# Side-chain replacements in a nanobody designed against a DUF2846 protein

The target is a bacterial DUF2846 domain-containing protein.

Target sequence: MLKTLCKTAAVLSVALLYGCASSPSMEKMQTEVAQYSLPKAPVADKGLVYVVRPSNAGMMVRFNVFLDDKEANSEMGYNRGNQYIYFFVTPGQHVISSKAENWADTTVTVKAGEVVYLKQEVEVGVVMARNSLKVLNDVEGRYLVKDASLGTIAKESK

Starting nanobody (the binder), numbered sequentially: ELQLVESGGGLVQAGGSLTVSCAASGFTFSSYLGHWSRQAPGKERELVATIIPVGSTNYADTVKGRFTISRDNAKNTLYLQMNSLKPEDTAMYYCARLGEDQEGQIYWGQGTQVTVSG

In silico complex, binder last:
């Protein structure tokens, strides 16, 4: 293998290792959040929803978050890159919507005293940014919230 | 004022390699999402590869292991190294970048043609 091929392989290997290293193992995440307390704690009679947007990709782009419908009064806040917001919900089923060029909708069922975590991710759209929204497990959710800063909260409950 | 210019396309034999690049002018920043897509005649445009500011990459299954996306933030240039090219890789290759405005306006290039002869 010539030096050029080794350099190309090293660059690819670094990119792959860098990508893998940017996606920590469950064990690493569990260790790092073992002593972590959420910035807003759950309460016994409500559900608590965190919406986190990890990464600086498109850092100034904002994705507005809506609870149960897409009316202006239902906007709970928004995240820019590497930010989170939170809000309380009644126990039961709720639709969480994230606005970009598209709407990303996710339905969650939240028990009293439970915390649920959703991840916003930025994607390339046709004219402007698109987004996606997915449910995280508790360990990954706490890990990403710990690594992020507070976004813009419009309402802590509806 | 913002321009994206792809270059490096051309005719290549199957099994060959080619690098396409996308130079941006009119802005410089390090927090954007890099994107390559392609469109073959009669087909829909498809994602090829993405790269985010911390260097994490994502690839379409059809190109994984053969293509490598990279960037040079100092030169405002996005690259796609294509190895082990196949006739089915023949397409117009488009770059895109996500802007830093609040809506994330997308900046698209005009495309560069890659033709792989069997």
């Amino acid at each position: 293998m010539l030096k050029t091929l080794c350099k190309t392989a090293a660059v690819l290997s670094v990119a792959l290792l860098y990508g893998c290293a940017s996606s920590p193992s469950m064990e690493k995440m569990q260790t790092e959040v073992a002593q972590y307390s959420l910035p807003k704690a759950p309460v016994a009679d409500k559900g608590l929803v965190y919406v986190v947007r990890p990464s600086n990709a498109g850092m100034m782009v904002r994705f507005n978050v809506f609870l149960d419908d897409k009316e202006a009064n239902s906007e709970m806040g928004y995240n820019r890159g590497n930010q989170y917001i939170y809000f309380f919900v009644t126990p039961g089923q709720h639709v969480i919507s994230s606005k970009a060029e598209n709407w990303a909708d996710t339905t969650v069922t939240v028990k009293a005293g439970e915390v649920v975590y959703l991840k916003q991710e930025v994607e390339v759209g046709v004219v402007m940014a698109r987004n996606s929204l997915k449910v995280l497990n508790d360990v990954e959710g706490r890990y990403l919230v710990k690594d992020a800063s507070l976004g813009t909260i419009a309402k802590e409950s509806k | 004022e913002l321009q994206l210019v792809e270059s490096g396309g051309g005719l290549v034999q199957a099994g060959g390699s080619l690098t396409v690049s996308c130079a941006a002018s009119g802005f410089t920043f390090s927090s954007y999402l890099g994107h390559w897509s392609r469109q073959a005649p009669g087909k829909e445009r498809e994602l090829v590869a993405t790269i985010i500011p911390v260097g994490s990459t994502n690839y379409a299954d059809t190109v994984k292991g053969r293509f490598t996306i990279s960037r040079d933030n100092a030169k405002n240039t996005l690259y796609l190294q294509m190895n082990s090219l196949k006739p089915e890789d023949t397409a117009m290759y488009y770059c895109a970048r996500l802007g830093e405005d609040q809506e994330g306006q997308i900046y698209w290039g005009q495309g560069t043609q890659v033709t792989v002869s069997g």

Every structure and binding outcome described here comes from computational prediction, not from measurement.

Round 1. The replacement p.Gln102Tyr changes a CDR3 glutamine that hydrogen-bonds to target Arg62 and Arg80 and pairs its backbone with that of Arg62. Afterwards, the binder is predicted to hold the target far more loosely than the starting design, which remains the current lead. No reliable binding arrangement emerges. A bulky, rigid ring probably cannot reproduce glutamine's hydrogen bonds to the arginines.

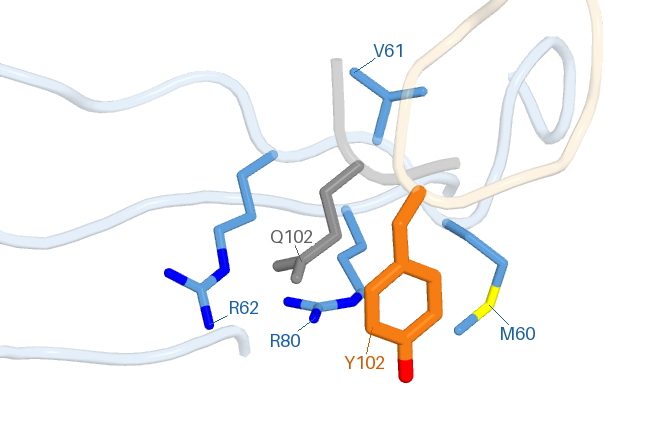
Close-up of p.Gln102Tyr, with the old side chain in gray, the new one in orange, and target Met60, Val61, Arg62 and Arg80 in blue. Here and below, any dashes link polar atoms that lie close in one sampled model; the text follows the consensus of the predictions, so the two can differ.

Round 2. In p.Glu103Asp, the original CDR3 glutamate rests against target Met128 and shares a backbone hydrogen bond with target Ala129. What this does, basically, is sharply reduce predicted binding. The variant has no trustworthy placement on the target. Aspartate keeps the charge but loses a methylene, so it may offer Met128 too little nonpolar surface.

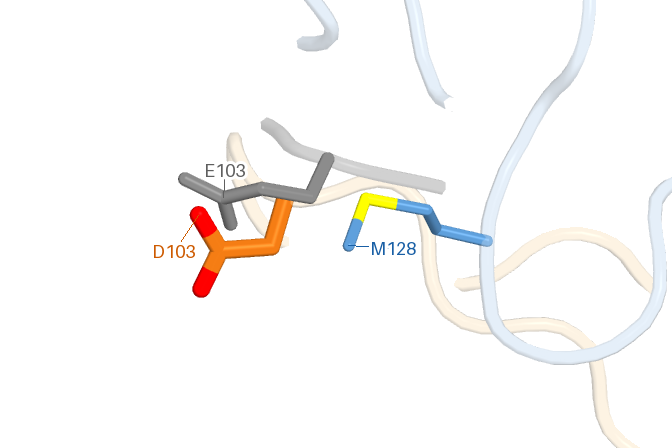
The p.Glu103Asp site beside target Met128.

Round 3. The replacement p.Val54Leu enlarges a CDR2 residue with no consistent target contact. The model estimates that binding is essentially unchanged, and valine stays. Leucine only grazes target Tyr18 and Asn56, while binder Gln102 loses its packing against target Arg80. Position 54 seems too peripheral for an extra carbon to matter.

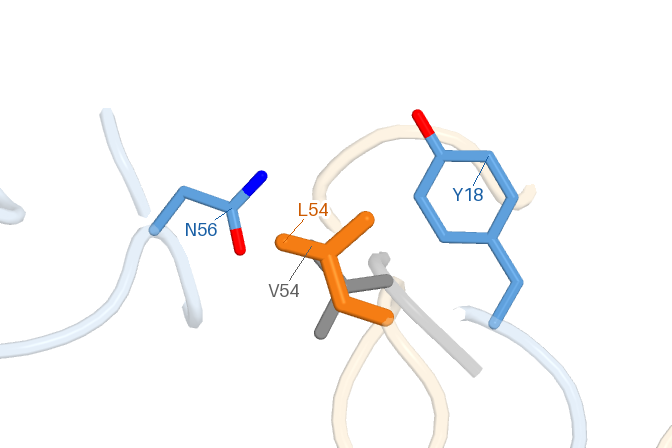
The p.Val54Leu site with target Tyr18 and Asn56.

Round 4. With p.Gln105Asp, a charge replaces a CDR3 amide that brushes target Val127 and Met128. On this prediction, the replacement would make binding weaker. The new contacts are uncertain, but a carboxylate beside two hydrophobic residues plausibly loses water without gaining a polar partner.

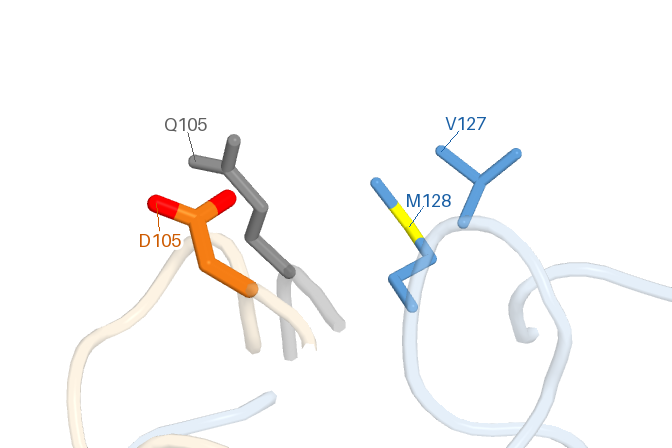
The p.Gln105Asp site with target Val127 and Met128.

Round 5. In CDR2, p.Ile52Asp replaces an isoleucine that lies against target Ala57. Evaluated computationally, it helps binding, and the variant becomes the current lead. Aspartate only skims target Ser55 and Ala57, and packing is lost between binder Leu98 and target Val61 and between binder Gln102 and target Arg80. These contacts do not explain the gain.

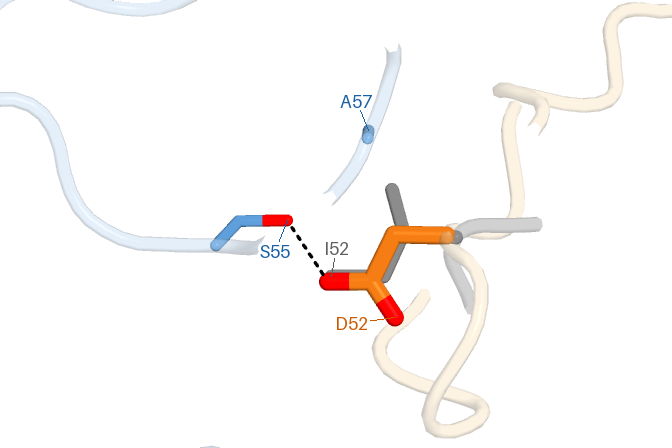
The p.Ile52Asp site with target Ser55 and Ala57.

Round 6. The replacement p.Glu103Leu removes the charge from the residue touching target Met128 and Ala129. The modelled binder holds on about as tightly as the current lead, which is retained. Leucine preserves both contacts. Binder Ser31, Val54 and Leu98 gain packing against target Asn56, Lys3 and Val124 respectively, while binder Pro53 loses it against Asn56. Together with round 2, this suggests that position 103 needs nonpolar surface more than charge.

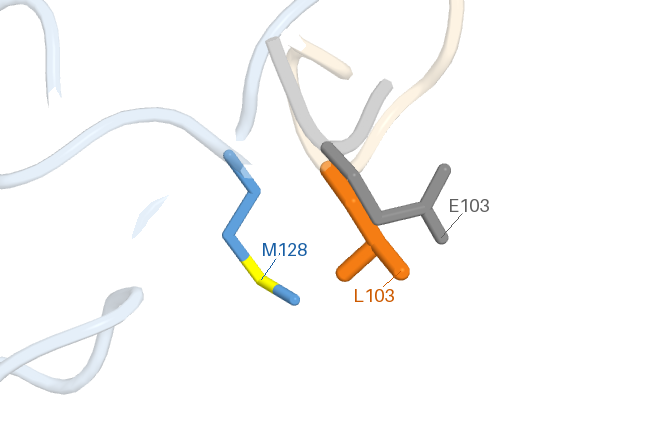
The p.Glu103Leu site beside target Met128.

Round 7. The combination p.Asp52Asn/p.Glu103Thr/p.Gln105Arg alters Asp52, which skims target Ser55 and Ala57; Glu103, which engages target Met128 and Ala129; and Gln105, which brushes target Val127 and Met128. Its basic effect is to cut predicted binding severely. No dependable complex results. Threonine may cover Met128 poorly, or arginine may be ill suited to hydrophobic neighbors, but the three effects cannot be separated.

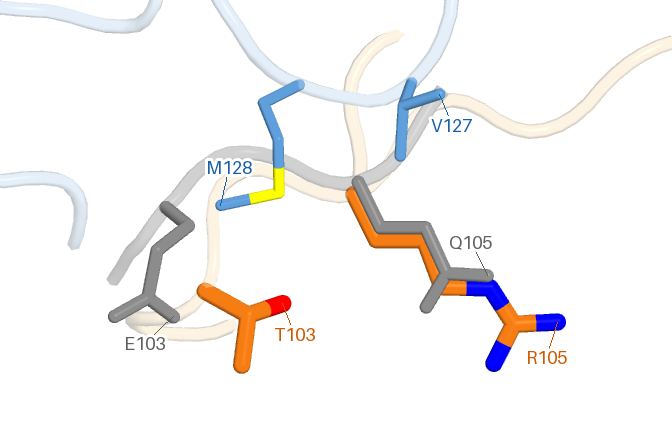
The p.Glu103Thr/p.Gln105Arg sites with target Val127 and Met128.

Round 8. Next comes p.Leu33Phe/p.Glu100Asp/p.Gln102Asp. Leu33 in CDR1 sits against target Ala57, Val122 and Glu123, Glu100 in CDR3 grazes target Met60, and Gln102 hydrogen-bonds to target Arg80 and the Arg62 backbone. The model estimates that the combination greatly diminishes binding. The binder's placement is unresolved. Crowding at 33 or reduced reach at 100 is conceivable, but no single replacement can be blamed.

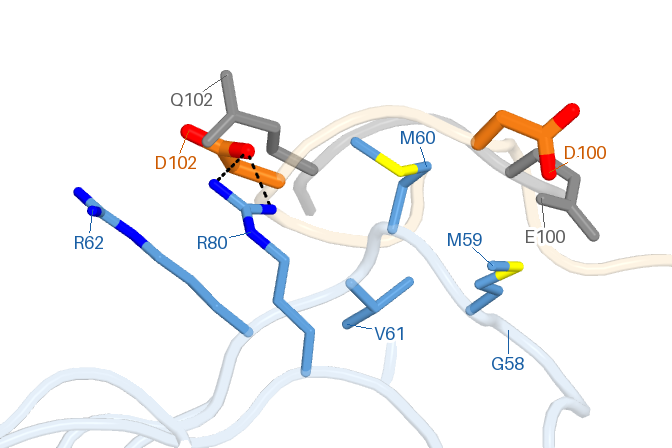
The p.Glu100Asp/p.Gln102Asp sites with target Gly58 through Arg62 and Arg80.

Round 9. The replacement p.Gln102Met exchanges the glutamine bonded to target Arg62 and Arg80 for a nonpolar residue of similar size. On this prediction, binding would be weaker. Methionine settles against target Met60 instead, and neighboring binder Glu103 loses its hold on target Met128 and Ala129. A polar link to the arginines seems to help position this part of CDR3.

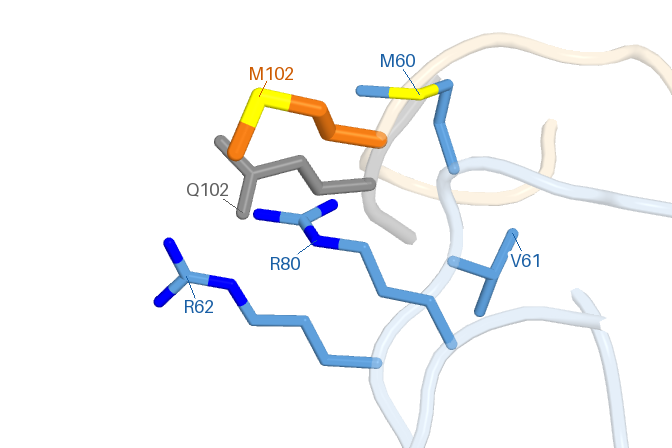
The p.Gln102Met site with target Met60, Val61, Arg62 and Arg80.

Round 10. The combination p.Gln102Asp/p.Glu103Leu/p.Gln105Leu changes the partner of target Arg62 and Arg80, the residue resting on target Met128, and the one brushing target Val127 and Met128. In the computed evaluation it helps binding, and all three replacements join Asp52 in the current lead. Asp102 forms salt bridges with both arginines, and the leucines keep their predecessors' contacts, although binder Ile106 and Trp108 lose some contact around target Val126. Charge pairing is a plausible reason, but this round does not isolate it: Leu103 alone is neutral, and Asp102 also appears in the unfavorable combination of round 8.

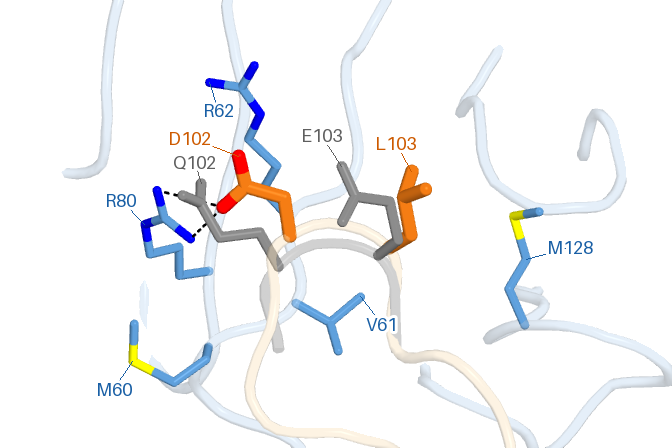
The p.Gln102Asp/p.Glu103Leu sites with target residues including Arg62, Arg80 and Met128.

Round 11. In CDR2, p.Gly55Trp puts a large ring where glycine lightly touches target Tyr18 and Ala21. The binder is expected to grip about as tightly as the current lead, so glycine stays. Tryptophan merely grazes Ala21, and binder Leu33 loses its packing against target Ala57. The added bulk apparently finds no pocket to fill.

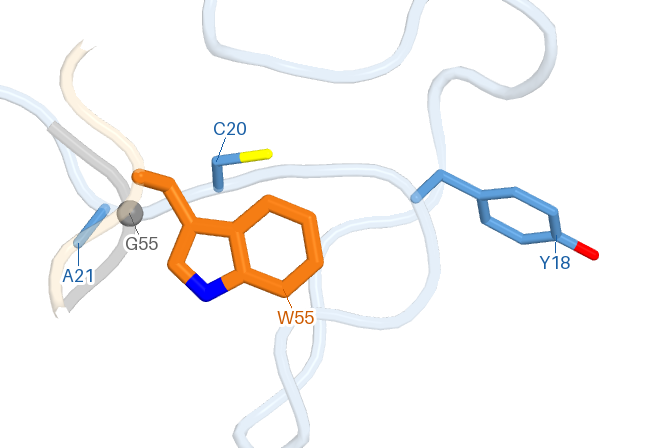
The p.Gly55Trp site with target Tyr18, Cys20 and Ala21.

Round 12. In CDR1, p.Gly34Val adds a side chain at a position with no persistent target contact. What it does is boost predicted binding, and Val34 enters the current lead. Valine makes no lasting contact either, but the binder shifts on the target. Binder Glu100 gains hydrogen bonds to the backbone of target Gly58 and Met59, while binder Ser31 releases target Asn56 and Gly58, and binder Leu33 releases target Val122. The benefit is probably indirect, perhaps through firmer packing within the nanobody.

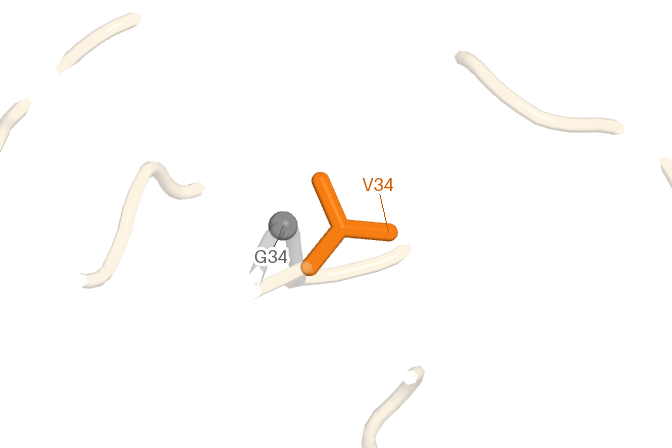
The p.Gly34Val site, with the old binder overlaid on the new pose and no target residue near enough to draw.

Round 13. The combination p.His35Tyr/p.Gly104Ile/p.Leu105Phe enlarges three residues. His35 in CDR1 leans on target Val124, Gly104 pairs its backbone with target Ala129, and Leu105 skims target Val127 and Met128. By the model's estimate, binding falls steeply. No convincing bound structure is found. Isoleucine might obstruct the close backbone approach that glycine allows, though either new ring could also be responsible.

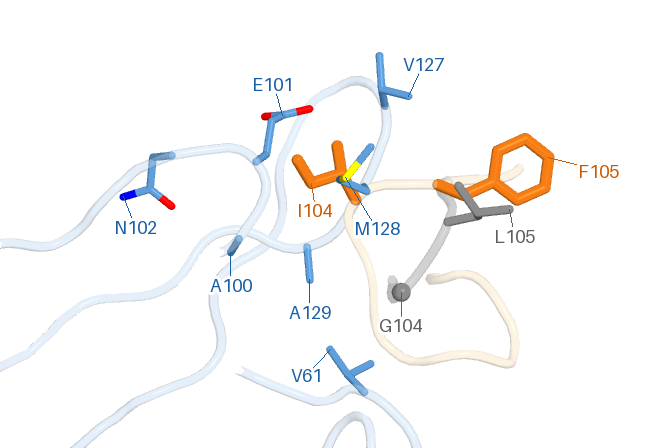
The p.Gly104Ile/p.Leu105Phe sites, overlaid on the earlier design's pose, with target residues including Val61, Val127, Met128 and Ala129.

Round 14. The replacement p.Asp101Gly removes the side chain of a CDR3 residue whose backbone hydrogen-bonds to that of target Val61. On this prediction, it would make binding far weaker. Glycine only brushes target Met60 and Val61, the backbone bond disappears, and binder Glu100 loses its packing against Met60. Aspartate may help hold the loop in a shape that permits backbone pairing.

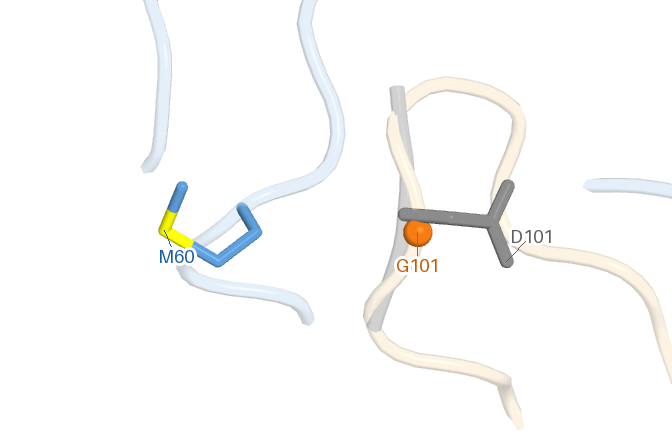
The p.Asp101Gly site beside target Met60.

Round 15. With p.Ile106Tyr, a ring replaces a CDR3 isoleucine that nestles against target Val126, Val127 and Met128 and pairs with the Val127 backbone. When binding is computed, the replacement hurts it badly. The new contacts cannot be assigned reliably. This hydrophobic patch probably fits a branched aliphatic group better than a long ring with a polar tip.

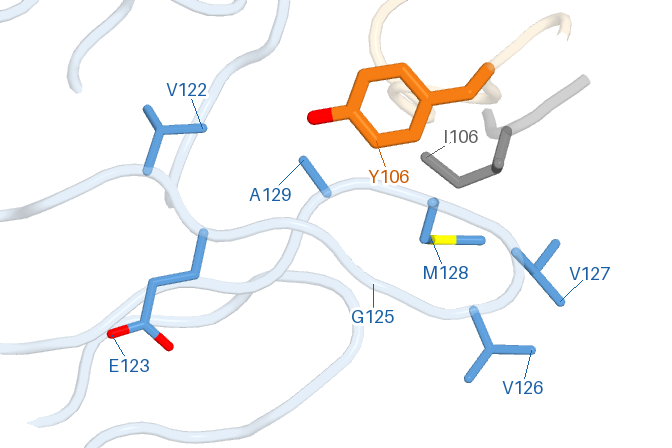
The p.Ile106Tyr site with target Val122, Glu123 and Gly125 through Ala129.

Round 16. The replacement p.Asp101Met puts a long nonpolar side chain on the residue paired with the backbone of target Val61. The binder is then predicted to hold on far more loosely than the current lead. Its position on the target is uncertain. Since both glycine and methionine fare poorly here, aspartate's short, charged side chain may be what supports the loop.

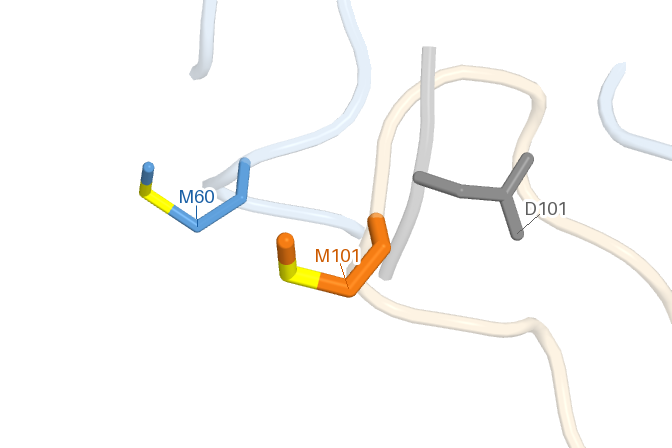
The p.Asp101Met site beside target Met60.

Round 17. The replacement p.Asp102Arg reverses the charge of a residue that now forms a salt bridge with target Arg80, lies against target Arg62 and pairs with its backbone. What this does, in essence, is drastically reduce predicted binding. Arginine keeps both contacts with Arg62 but loses the salt bridge, and binder Glu100 no longer rests on target Met60. Repulsion between like charges is the likely cause.

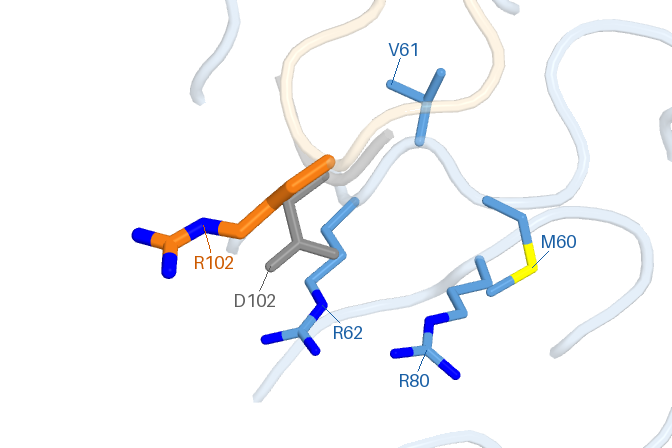
The p.Asp102Arg site with target Met60, Val61, Arg62 and Arg80.

The best design in the series is the lead from round 12, carrying p.Gly34Val/p.Ile52Asp/p.Gln102Asp/p.Glu103Leu/p.Gln105Leu. It is predicted to bind far better than the starting design, and its interface is modelled with confidence.

Final sequence: ELQLVESGGGLVQAGGSLTVSCAASGFTFSSYLVHWSRQAPGKERELVATIDPVGSTNYADTVKGRFTISRDNAKNTLYLQMNSLKPEDTAMYYCARLGEDDLGLIYWGQGTQVTVSG

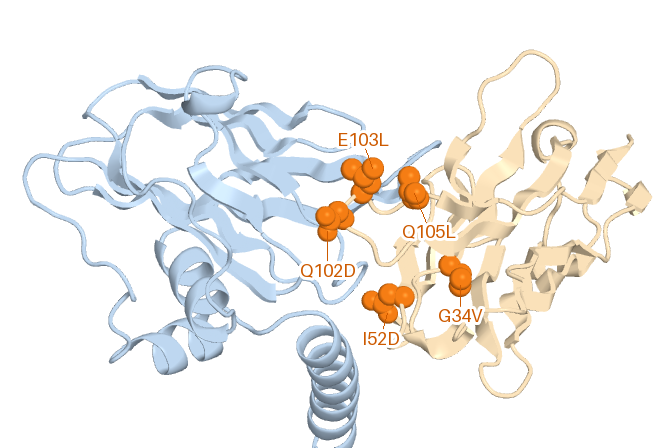
The whole final complex, with the target in pale blue, the binder in pale orange, and side chains that differ from the start as orange spheres.

The predictions favor a binder whose CDR3 hydrogen-bonds to the backbone of two target stretches, Gly58 to Arg62 and Val126 to Ala129. Along the first, they favor acidic binder residues: Glu100 reaches the target backbone, Asp101 probably supports the loop, and Asp102 pairs with target Arg80. Along the second, they favor nonpolar surface at binder position 103, from leucine or glutamate's methylenes, an uncharged leucine or glutamine at 105, and isoleucine at 106. Binder Gly104 supplies backbone pairing, though it is never varied alone.

Around this core, binder Leu33, His35, Leu47, Thr50, Leu98 and Trp108 cover target alanines and valines, notably Val124. The predictions also favor valine at binder position 34 and aspartate at 52, despite little or no direct contact, while extra bulk at 54 or 55 adds nothing evident. They argue against tyrosine, methionine or arginine at 102, glycine or methionine at 101, aspartate at 103 or 105, and tyrosine at 106.